The target is a small, cysteine-rich piece of myeloid/lymphoid or mixed-lineage leukemia protein 3 homolog, a histone methyltransferase better known as MLL3. The site combines a long loop near the start of the fragment with a neighbouring strand, a short helix and part of a later loop.

Target sequence: GSSGSSGANCAVCDSPGDLLDQFFCTTCGQHYHGMCLDIAVTPLKRAGWQCPECKVCQNCKQSGEDSKMLVCDTCDKGYHTFCLQPVMKSVPTNGWKCKNCRICISGPSSG

The binder was an antibody Fv, numbered here sequentially along each chain.

Starting sequences: VH: QVQLLESGAELARPGASVKLSCKASGYTFRHDNAQWVRQRPGQGLEWIGAILPVLNIKRYSQKFKGKATLTADTSSSTASMQLSSLASEDSAVYYCARSHNDEDYWGQGTSVTVSS VL: DIQMTQSPSSLSASLGGKVTITCKANQDVKEYVAWYQHKPGKGPRLLIYYASTLQSGISSRFSGSGSGRDYSFSISNLEPEDAATYYCLQKGYTSDTFGGGTKLEIK

Structure prediction before any mutation:
Amino acid sequence: GSSGSSGANCAVCDSPGDLLDQFFCTTCGQHYHGMCLDIAVTPLKRAGWQCPECKVCQNCKQSGEDSKMLVCDTCDKGYHTFCLQPVMKSVPTNGWKCKNCRICISGPSSG
Amino acid sequence: QVQLLESGAELARPGASVKLSCKASGYTFRHDNAQWVRQRPGQGLEWIGAILPVLNIKRYSQKFKGKATLTADTSSSTASMQLSSLASEDSAVYYCARSHNDEDYWGQGTSVTVSS
Amino acid sequence: DIQMTQSPSSLSASLGGKVTITCKANQDVKEYVAWYQHKPGKGPRLLIYYASTLQSGISSRFSGSGSGRDYSFSISNLEPEDAATYYCLQKGYTSDTFGGGTKLEIK
């Protein structure tokens, strides 16, 4: 939110800029322009967003083991390879989508 | 108390490289941009670039792309700038800084002299 | 990089007087402009940020204003310590840009 003077400055460029191009880290409270991180801003990525430093595995809720943390190309959420089902032994070199994002073409409209 | 302590004066020949350092204390180094600014003799201030240590994100003035390379070491709270292919116009005082909004901290300045 | 044209390049003024310095950007910079004081032998000092907001601990004799491409900085009730070079700085997404500077002499 951009309710005025409450710390809306991007941590990279030190200015508020285009507030519609901002992510807000729910853990550390820092703002980042998507342009400054080279991450396209989408509603799926904004939901519960964590910056690269604060990101935790969605399965185990732990940080650490960064070399084994995958980040979903669609929602930007992190998952340790050893917390996946099935477990992944190696990190993909050319992008990755989590289970939820591989099946959600038109969203959750089963009702 | 916030302090930014810059490395000592440098004398270099044309074509050489130098690496300037800026050791921070008294604030959260990894989460705050370290900025670099220079002033050549008889000239105004020039913004060189900045680095955000936590994410290793670097911004450069177009003039200094290829001339300056910024790095940061969070374990030692030290920001560094390497200047390459030095020429006489690179002779200047170089400042590191954390200066934006209601924060204003500067190093003491490092003199670089390039002479043939 | 945005271009900032600062005027005048130098000026001289009397104690107790008032001076105004301007910066013009080559495009709308949305008030992301700061003003700095620089004295020989010292590091720069931030006076004003966000076009008009006074840095903590800075005298209210310093002021800033502007919008769009046109920004002004003023010092009132000049004191001997105000002799310095003053710079605007535009803050941008990919880079910042200083104006050319204004050398102020107090006579």

At the outset, the heavy chain covered target Ala11 to Asp14 and reached across to Tyr32, Pro52 and Glu53. The light chain lay along target Ser15 to Asp18 and touched His33 and Met35. Every structure and every effect on binding described here came from computation, not experiment.

The first mutant had glutamine in place of light Tyr50, which rendered the binder more potent in the prediction. Glutamine packed against target Pro16 as the ring had done, so the differences lay elsewhere. Heavy Asn101 gained a touch on target Gly7 and a backbone hydrogen bond to Asp14, and heavy Asp102 bonded to target Asn9, while light Tyr32 and Tyr93 gave up some packing. The slimmer side chain may have let the heavy CDR3 settle closer. This became the baseline.

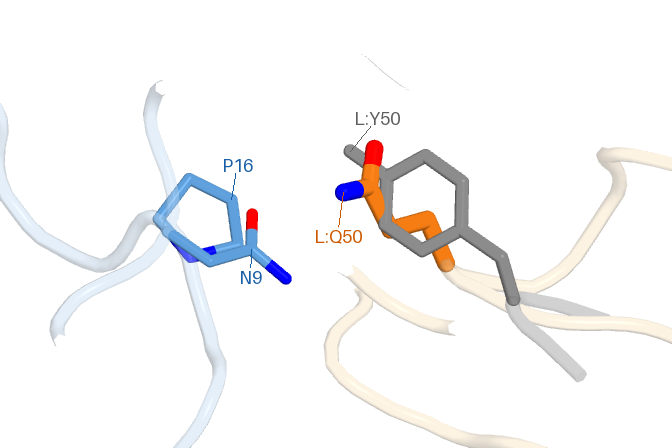
Glutamine in place of light Tyr50 near target Asn9 and Pro16, with the old side chain gray, the new one orange and the target's residues blue. Dashes in these pictures mark polar contacts in a single prediction; the text counts only contacts that most of the models share.

Next came tyrosine in place of heavy Leu52, aspartate in place of light Tyr32 and alanine in place of light Ser95. In silico, affinity declined steeply relative to the baseline. Heavy Leu52 had rested on target Ala11, Val12 and Tyr32, and light Tyr32 had covered target Pro16 and Gly17 and bonded to the Gly17 backbone. Light Ser95 had no lasting contact. Two contact points had changed at once, and no reliable complex emerged to show which mattered.

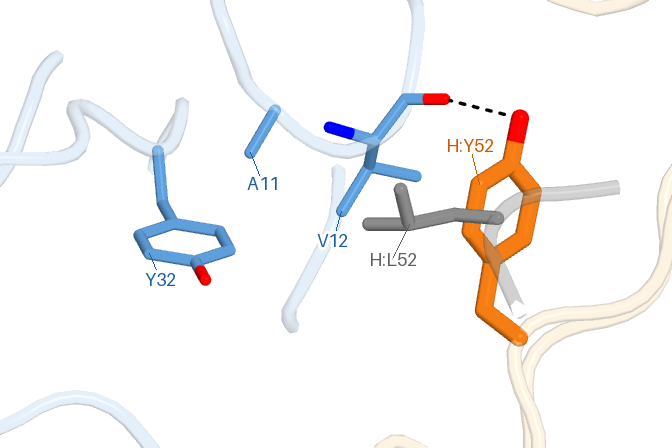
Tyrosine in place of heavy Leu52, with target Ala11, Val12 and Tyr32.

With tyrosine in place of heavy Leu52 and aspartate in place of light Tyr32 again, now joined by glutamine in place of heavy Asp104, predicted affinity fell sharply. Heavy Asp104 had not engaged the target, and the binding mode was once more uncertain. Suspicion fell on the shared pair, which crowded a hydrophobic contact and removed the ring from target Pro16.

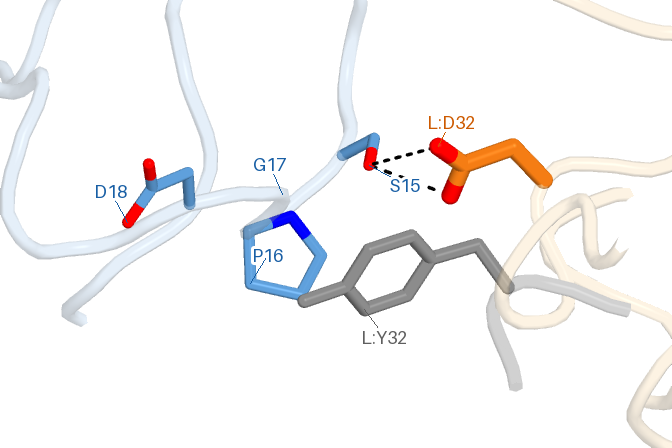
Aspartate in place of light Tyr32, with target Ser15, Pro16, Gly17 and Asp18.

The same pair was then checked in silico alongside isoleucine in place of heavy Thr28, and it looked like a wash. Heavy Tyr52 kept the leucine's packing and added a hydrogen bond to target Tyr32, while light Asp32 traded Pro16 and Gly17 for a bond to target Ser15. Heavy Asn33 and His100 picked up target Asp14, but heavy Asn101 lost its contacts and heavy Arg59 its packing on target Val12. Neither residue at heavy 28 contacted the target, so the contacts did not explain why the pair was tolerated here. The baseline stood.

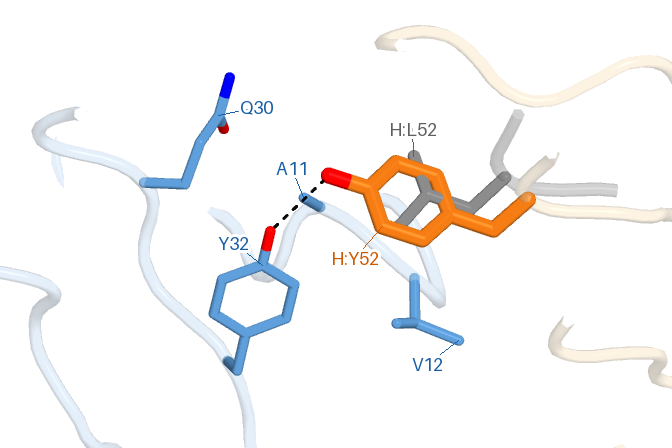
Tyrosine in place of heavy Leu52, with target Ala11, Val12, Gln30 and Tyr32.

Tyrosine in place of heavy Leu52, by itself, rendered the binder far less potent in the model. The complex could not be placed with confidence. The ring had fitted against target Ala11, Val12 and Tyr32 in the preceding mutant, so a simple lack of room was an incomplete explanation. Its accommodation seemed to depend on the rest of the binder.

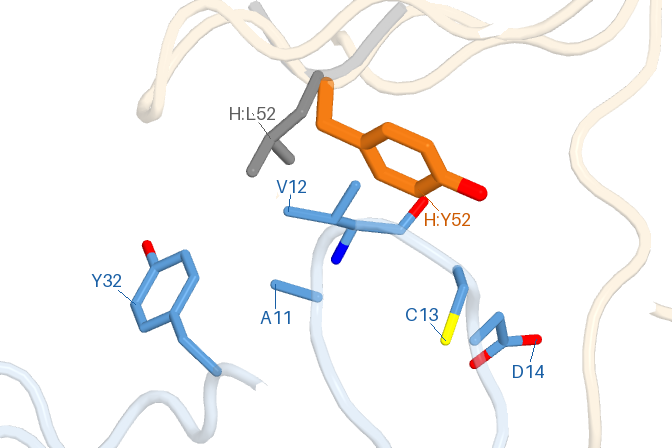
Tyrosine in place of heavy Leu52, laid onto the earlier design's pose, with target Ala11, Val12, Cys13, Asp14 and Tyr32.

Another mutant combined isoleucine in place of heavy Leu52, aspartate in place of light Gly92 and methionine in place of light Tyr93. Its computed affinity dropped well below the baseline's, and it had no dependable pose. Light Tyr93 had packed on target His33, Met35 and Cys36 and bonded to the Asp18 backbone, a bond methionine's side chain could not donate. Light Gly92 had only grazed target Cys13, and aspartate there would add bulk and charge near an acidic loop. Isoleucine's branching might also have fitted poorly against target Val12.

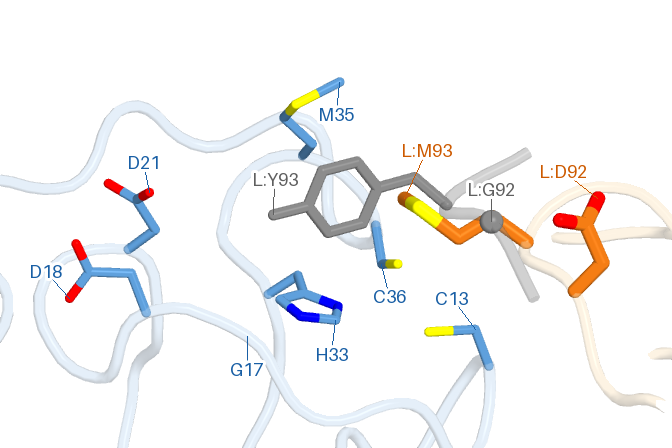
Methionine in place of light Tyr93 and aspartate in place of light Gly92, with target Cys13, Gly17, Asp18, Asp21, His33, Met35 and Cys36.

With serine in place of heavy His31, tyrosine in place of heavy Leu55 and histidine in place of light Ser56, expected affinity fell a long way. Heavy His31 had merely brushed target Ala11 and Gln30, and light Ser56 made no steady contact. Heavy Leu55, though, had nestled among target Tyr32, Pro52 and Glu53. An oversized ring there was a plausible cause, although no convincing structure was available to confirm it.

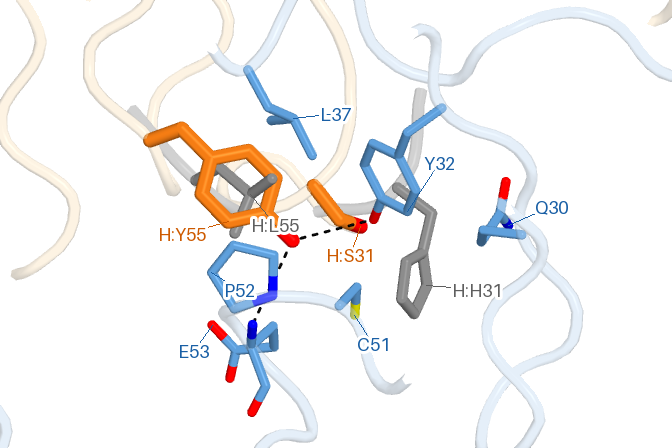
Tyrosine in place of heavy Leu55 and serine in place of heavy His31, with target Gln30, Tyr32, Leu37, Cys51, Pro52 and Glu53.

Serine in place of heavy Asp102, glutamine in place of heavy Asp104 and aspartate in place of light Tyr32 together looked like an upgrade in silico. Heavy Asp102 had sat close to the like charge of target Asp14. Serine kept the hydrogen bond to target Asn9 and the backbone bond to Asp14, presumably without the repulsion. Light Asp32 left target Pro16 and Gly17 to bond with Ser15, as light Gln50 now also did, while heavy Gln104 stayed out of contact. Light Lys91 shifted from target Asp14 to the Cys13 backbone, heavy His31 packed on target Gln30, and heavy Arg59 lost its bond to target Val12. No one mutation could be credited, and all three entered the baseline.

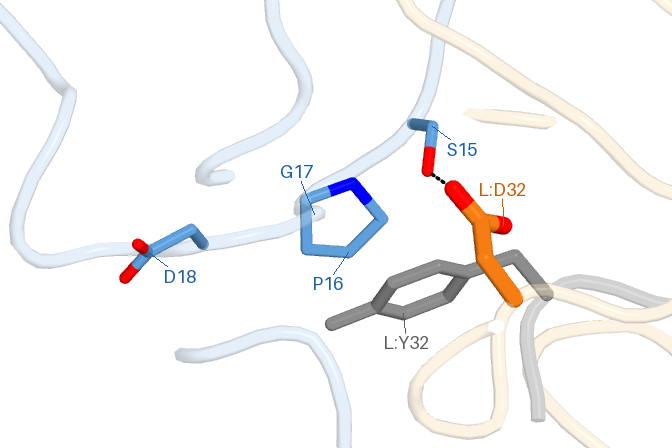
Aspartate in place of light Tyr32, with target Ser15, Pro16, Gly17 and Asp18.

On that background, serine in place of heavy Asp32, tyrosine in place of heavy Leu52 and arginine in place of heavy Glu103 rendered the binder more potent by prediction. The leucine had by then been touching only target Ala11 and Val12; tyrosine kept those and both packed on and hydrogen-bonded to target Tyr32. Heavy His100 gained a bond to target Gln30, and heavy His31 let go of target Cys28. Heavy Ser32 made no contact and heavy Arg103 just skimmed target Asp14, but removing two more acids may have suited this acidic surface. All three were carried forward.

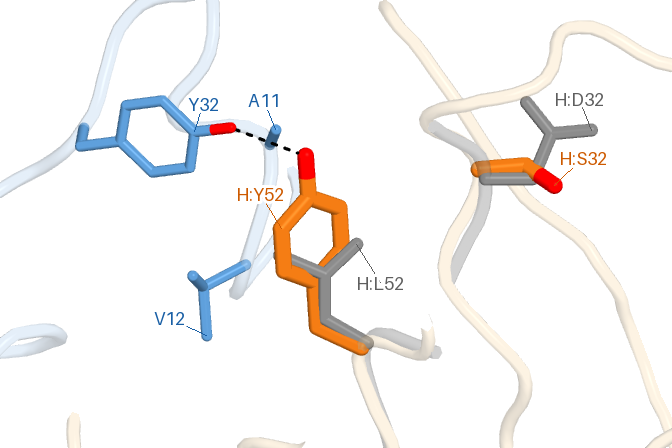
Tyrosine in place of heavy Leu52 and serine in place of heavy Asp32, with target Ala11, Val12 and Tyr32.

The following mutant had asparagine in place of heavy Ser102 and tyrosine in place of both light Asp32 and light Gln50. In silico, its affinity declined severely. The light residues had both bonded to target Ser15, and heavy Ser102 to target Asn9 and Asp14. Restoring both rings may have disrupted that close polar fit, but the model found no trustworthy arrangement, and the asparagine could have contributed.

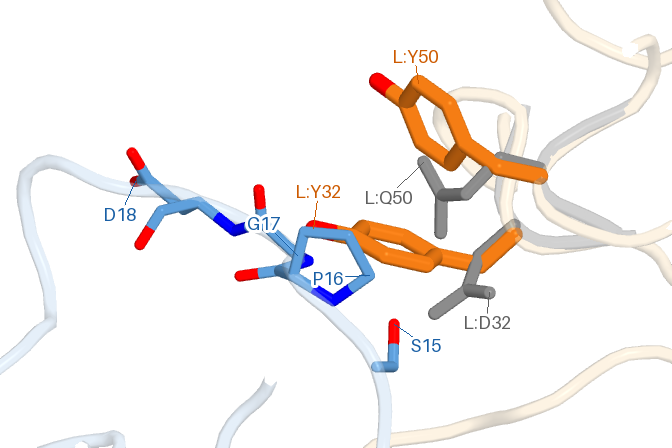
Tyrosine in place of light Gln50 and light Asp32, laid onto the earlier design's pose, with target Ser15, Pro16, Gly17 and Asp18.

With asparagine in place of heavy Phe29 alone, modelled affinity plunged. The phenylalanine had packed on target Gln30, and without it the docking became unreliable. An aromatic residue here commonly supports the fold of CDR1 too, so a small polar substitute may have cost loop shape as well as contact.

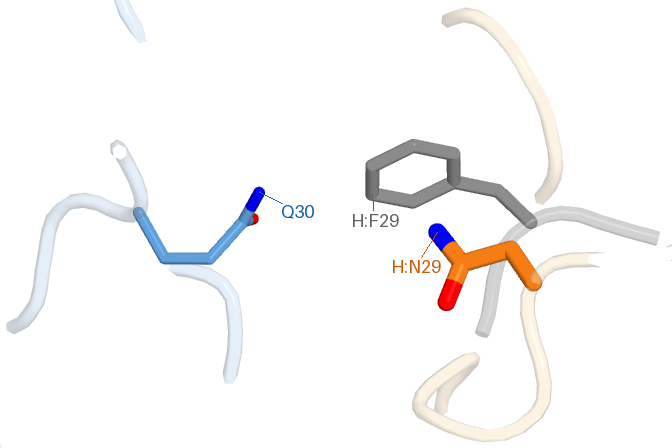
Asparagine in place of heavy Phe29, laid onto the earlier design's pose, with target Gln30.

Asparagine in place of heavy Arg30, leucine in place of heavy Tyr52 and tyrosine in place of light Gln50 looked like a downgrade when checked in silico. The salt bridge from heavy Arg30 to target Glu53 vanished, and leucine held target Ala11 and Val12 but lost Tyr32. Light Tyr50 gave up target Ser15, kept Pro16, and packed on and bonded to Gly17, while light Tyr93 found target Asp21. These new contacts apparently did not repay the losses.

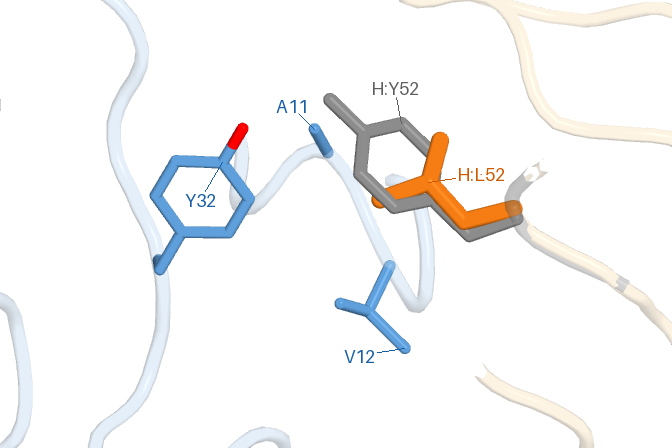
Leucine in place of heavy Tyr52, with target Ala11, Val12 and Tyr32.

Leucine in place of heavy Phe29, phenylalanine in place of heavy Tyr52 and proline in place of light Asp32 rendered the binder much less potent in the calculation. Phenylalanine lacked the hydroxyl that had bonded to target Tyr32, proline could not replace the bond to target Ser15, and leucine offered target Gln30 less surface. With the pose unresolved, the blame could not be divided.

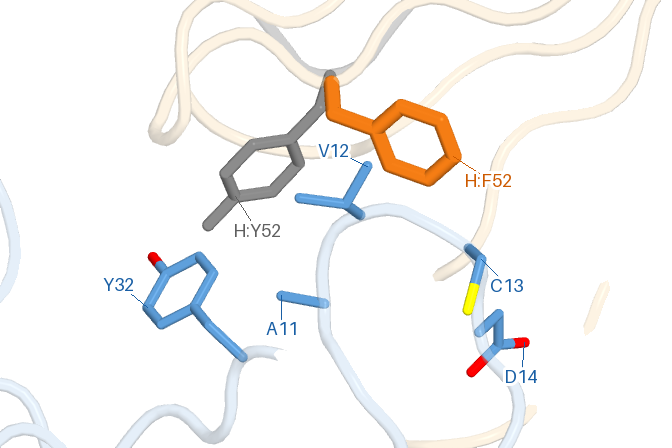
Phenylalanine in place of heavy Tyr52, laid onto the earlier design's pose, with target Ala11, Val12, Cys13, Asp14 and Tyr32.

Then came tryptophan in place of heavy Tyr52, lysine in place of heavy Leu55 and glutamine in place of heavy Ser102. Computed affinity sank far below the baseline's, and no credible complex formed. Tryptophan may have been too broad beside target Val12 and Tyr32, and glutamine too long beside target Asn9. Lysine might have paired with target Glu53, but it also put charge where leucine had packed on target Tyr32 and Pro52.

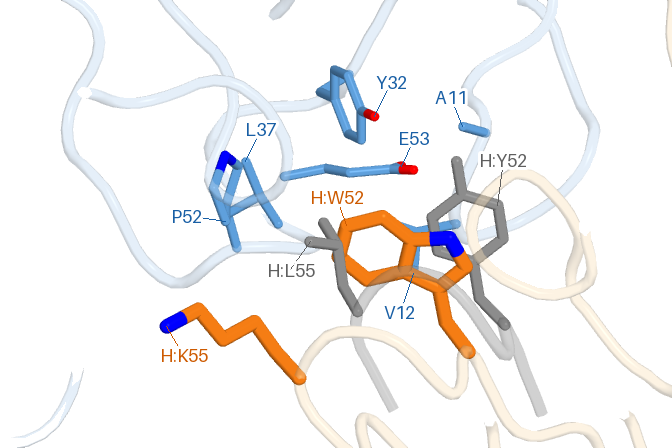
Tryptophan in place of heavy Tyr52 and lysine in place of heavy Leu55, with target Ala11, Val12, Tyr32, Leu37, Pro52 and Glu53.

With tyrosine in place of heavy Leu55, phenylalanine in place of heavy Ile57 and glycine in place of heavy Ser102, predicted affinity fell heavily. The binding mode was again in doubt. The rings replaced compact side chains that had fitted against target Tyr32, Pro52 and Val12, possibly overfilling that patch, and glycine had no hydroxyl to offer target Asn9.

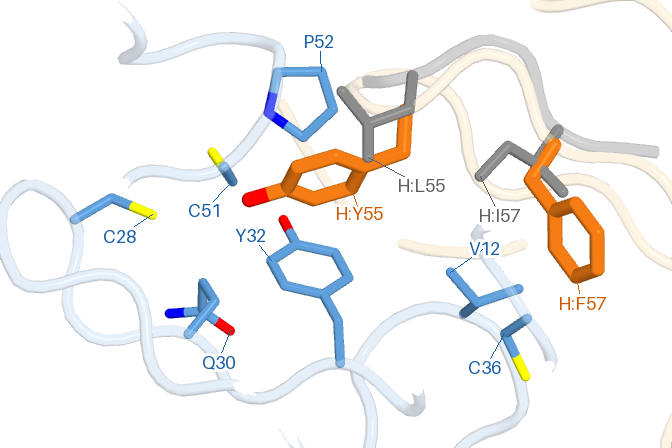
Tyrosine in place of heavy Leu55 and phenylalanine in place of heavy Ile57, laid onto the earlier design's pose, with target Val12, Cys28, Gln30, Tyr32, Cys36, Cys51 and Pro52.

Leucine in place of heavy Tyr52 was checked alone in silico and looked like a downgrade. It retained target Ala11 and Val12 but lost both the packing and the hydrogen bond with target Tyr32. This isolated a benefit of tyrosine in the current baseline, although the same residue had been very costly when introduced alone into an earlier one.

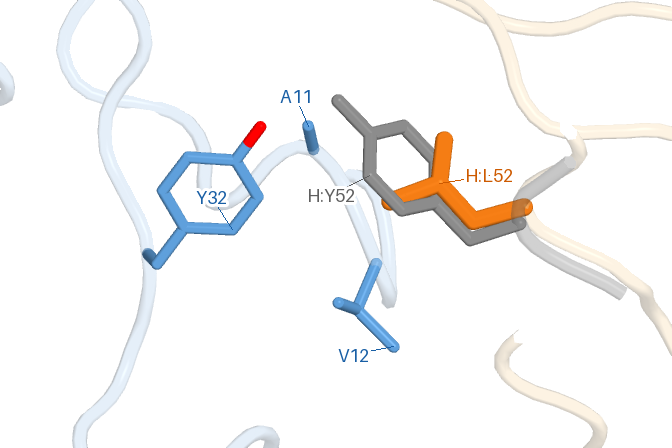
Leucine in place of heavy Tyr52, with target Ala11, Val12 and Tyr32.

The best design was therefore the ninth mutant, which carried heavy Ser32, Tyr52, Ser102, Arg103 and Gln104 with light Asp32 and Gln50. It was predicted to bind far better than the starting antibody, through a confidently modelled interface.

Final sequences: VH: QVQLLESGAELARPGASVKLSCKASGYTFRHSNAQWVRQRPGQGLEWIGAIYPVLNIKRYSQKFKGKATLTADTSSSTASMQLSSLASEDSAVYYCARSHNSRQYWGQGTSVTVSS VL: DIQMTQSPSSLSASLGGKVTITCKANQDVKEDVAWYQHKPGKGPRLLIYQASTLQSGISSRFSGSGSGRDYSFSISNLEPEDAATYYCLQKGYTSDTFGGGTKLEIK

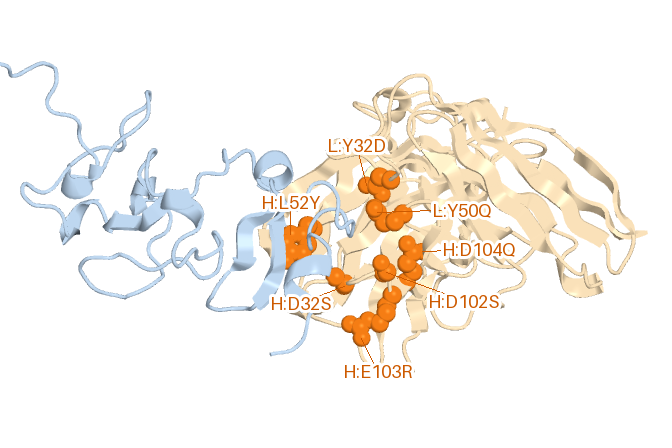
The whole final complex, with the target pale blue, the binder pale orange and the side chains that differ from the start as orange spheres.

The predictions favored a heavy CDR2 that packed closely over target Ala11, Val12, Tyr32 and Pro52, with aliphatic residues at heavy 55 and 57. Tyrosine at heavy 52 added a hydrogen bond to target Tyr32, but proved an advantage only in a binder that had already shed several heavy-chain acids. The favored design kept an aromatic residue at heavy 29 against target Gln30, arginine at heavy 30 for target Glu53, and tyrosine at light 93 over target His33, Met35 and Cys36.

Along the loop from target Asn9 to Pro16, the predictions favored modest polar side chains: neutral serine at heavy 102, with aspartate at light 32 and glutamine at light 50 meeting target Ser15. They argued against a small polar residue at heavy 29 and, less firmly because those mutations came in groups, against negative charge beside target Asp14, bulk or charge at heavy 55, and restoring the rings at light 32 and 50.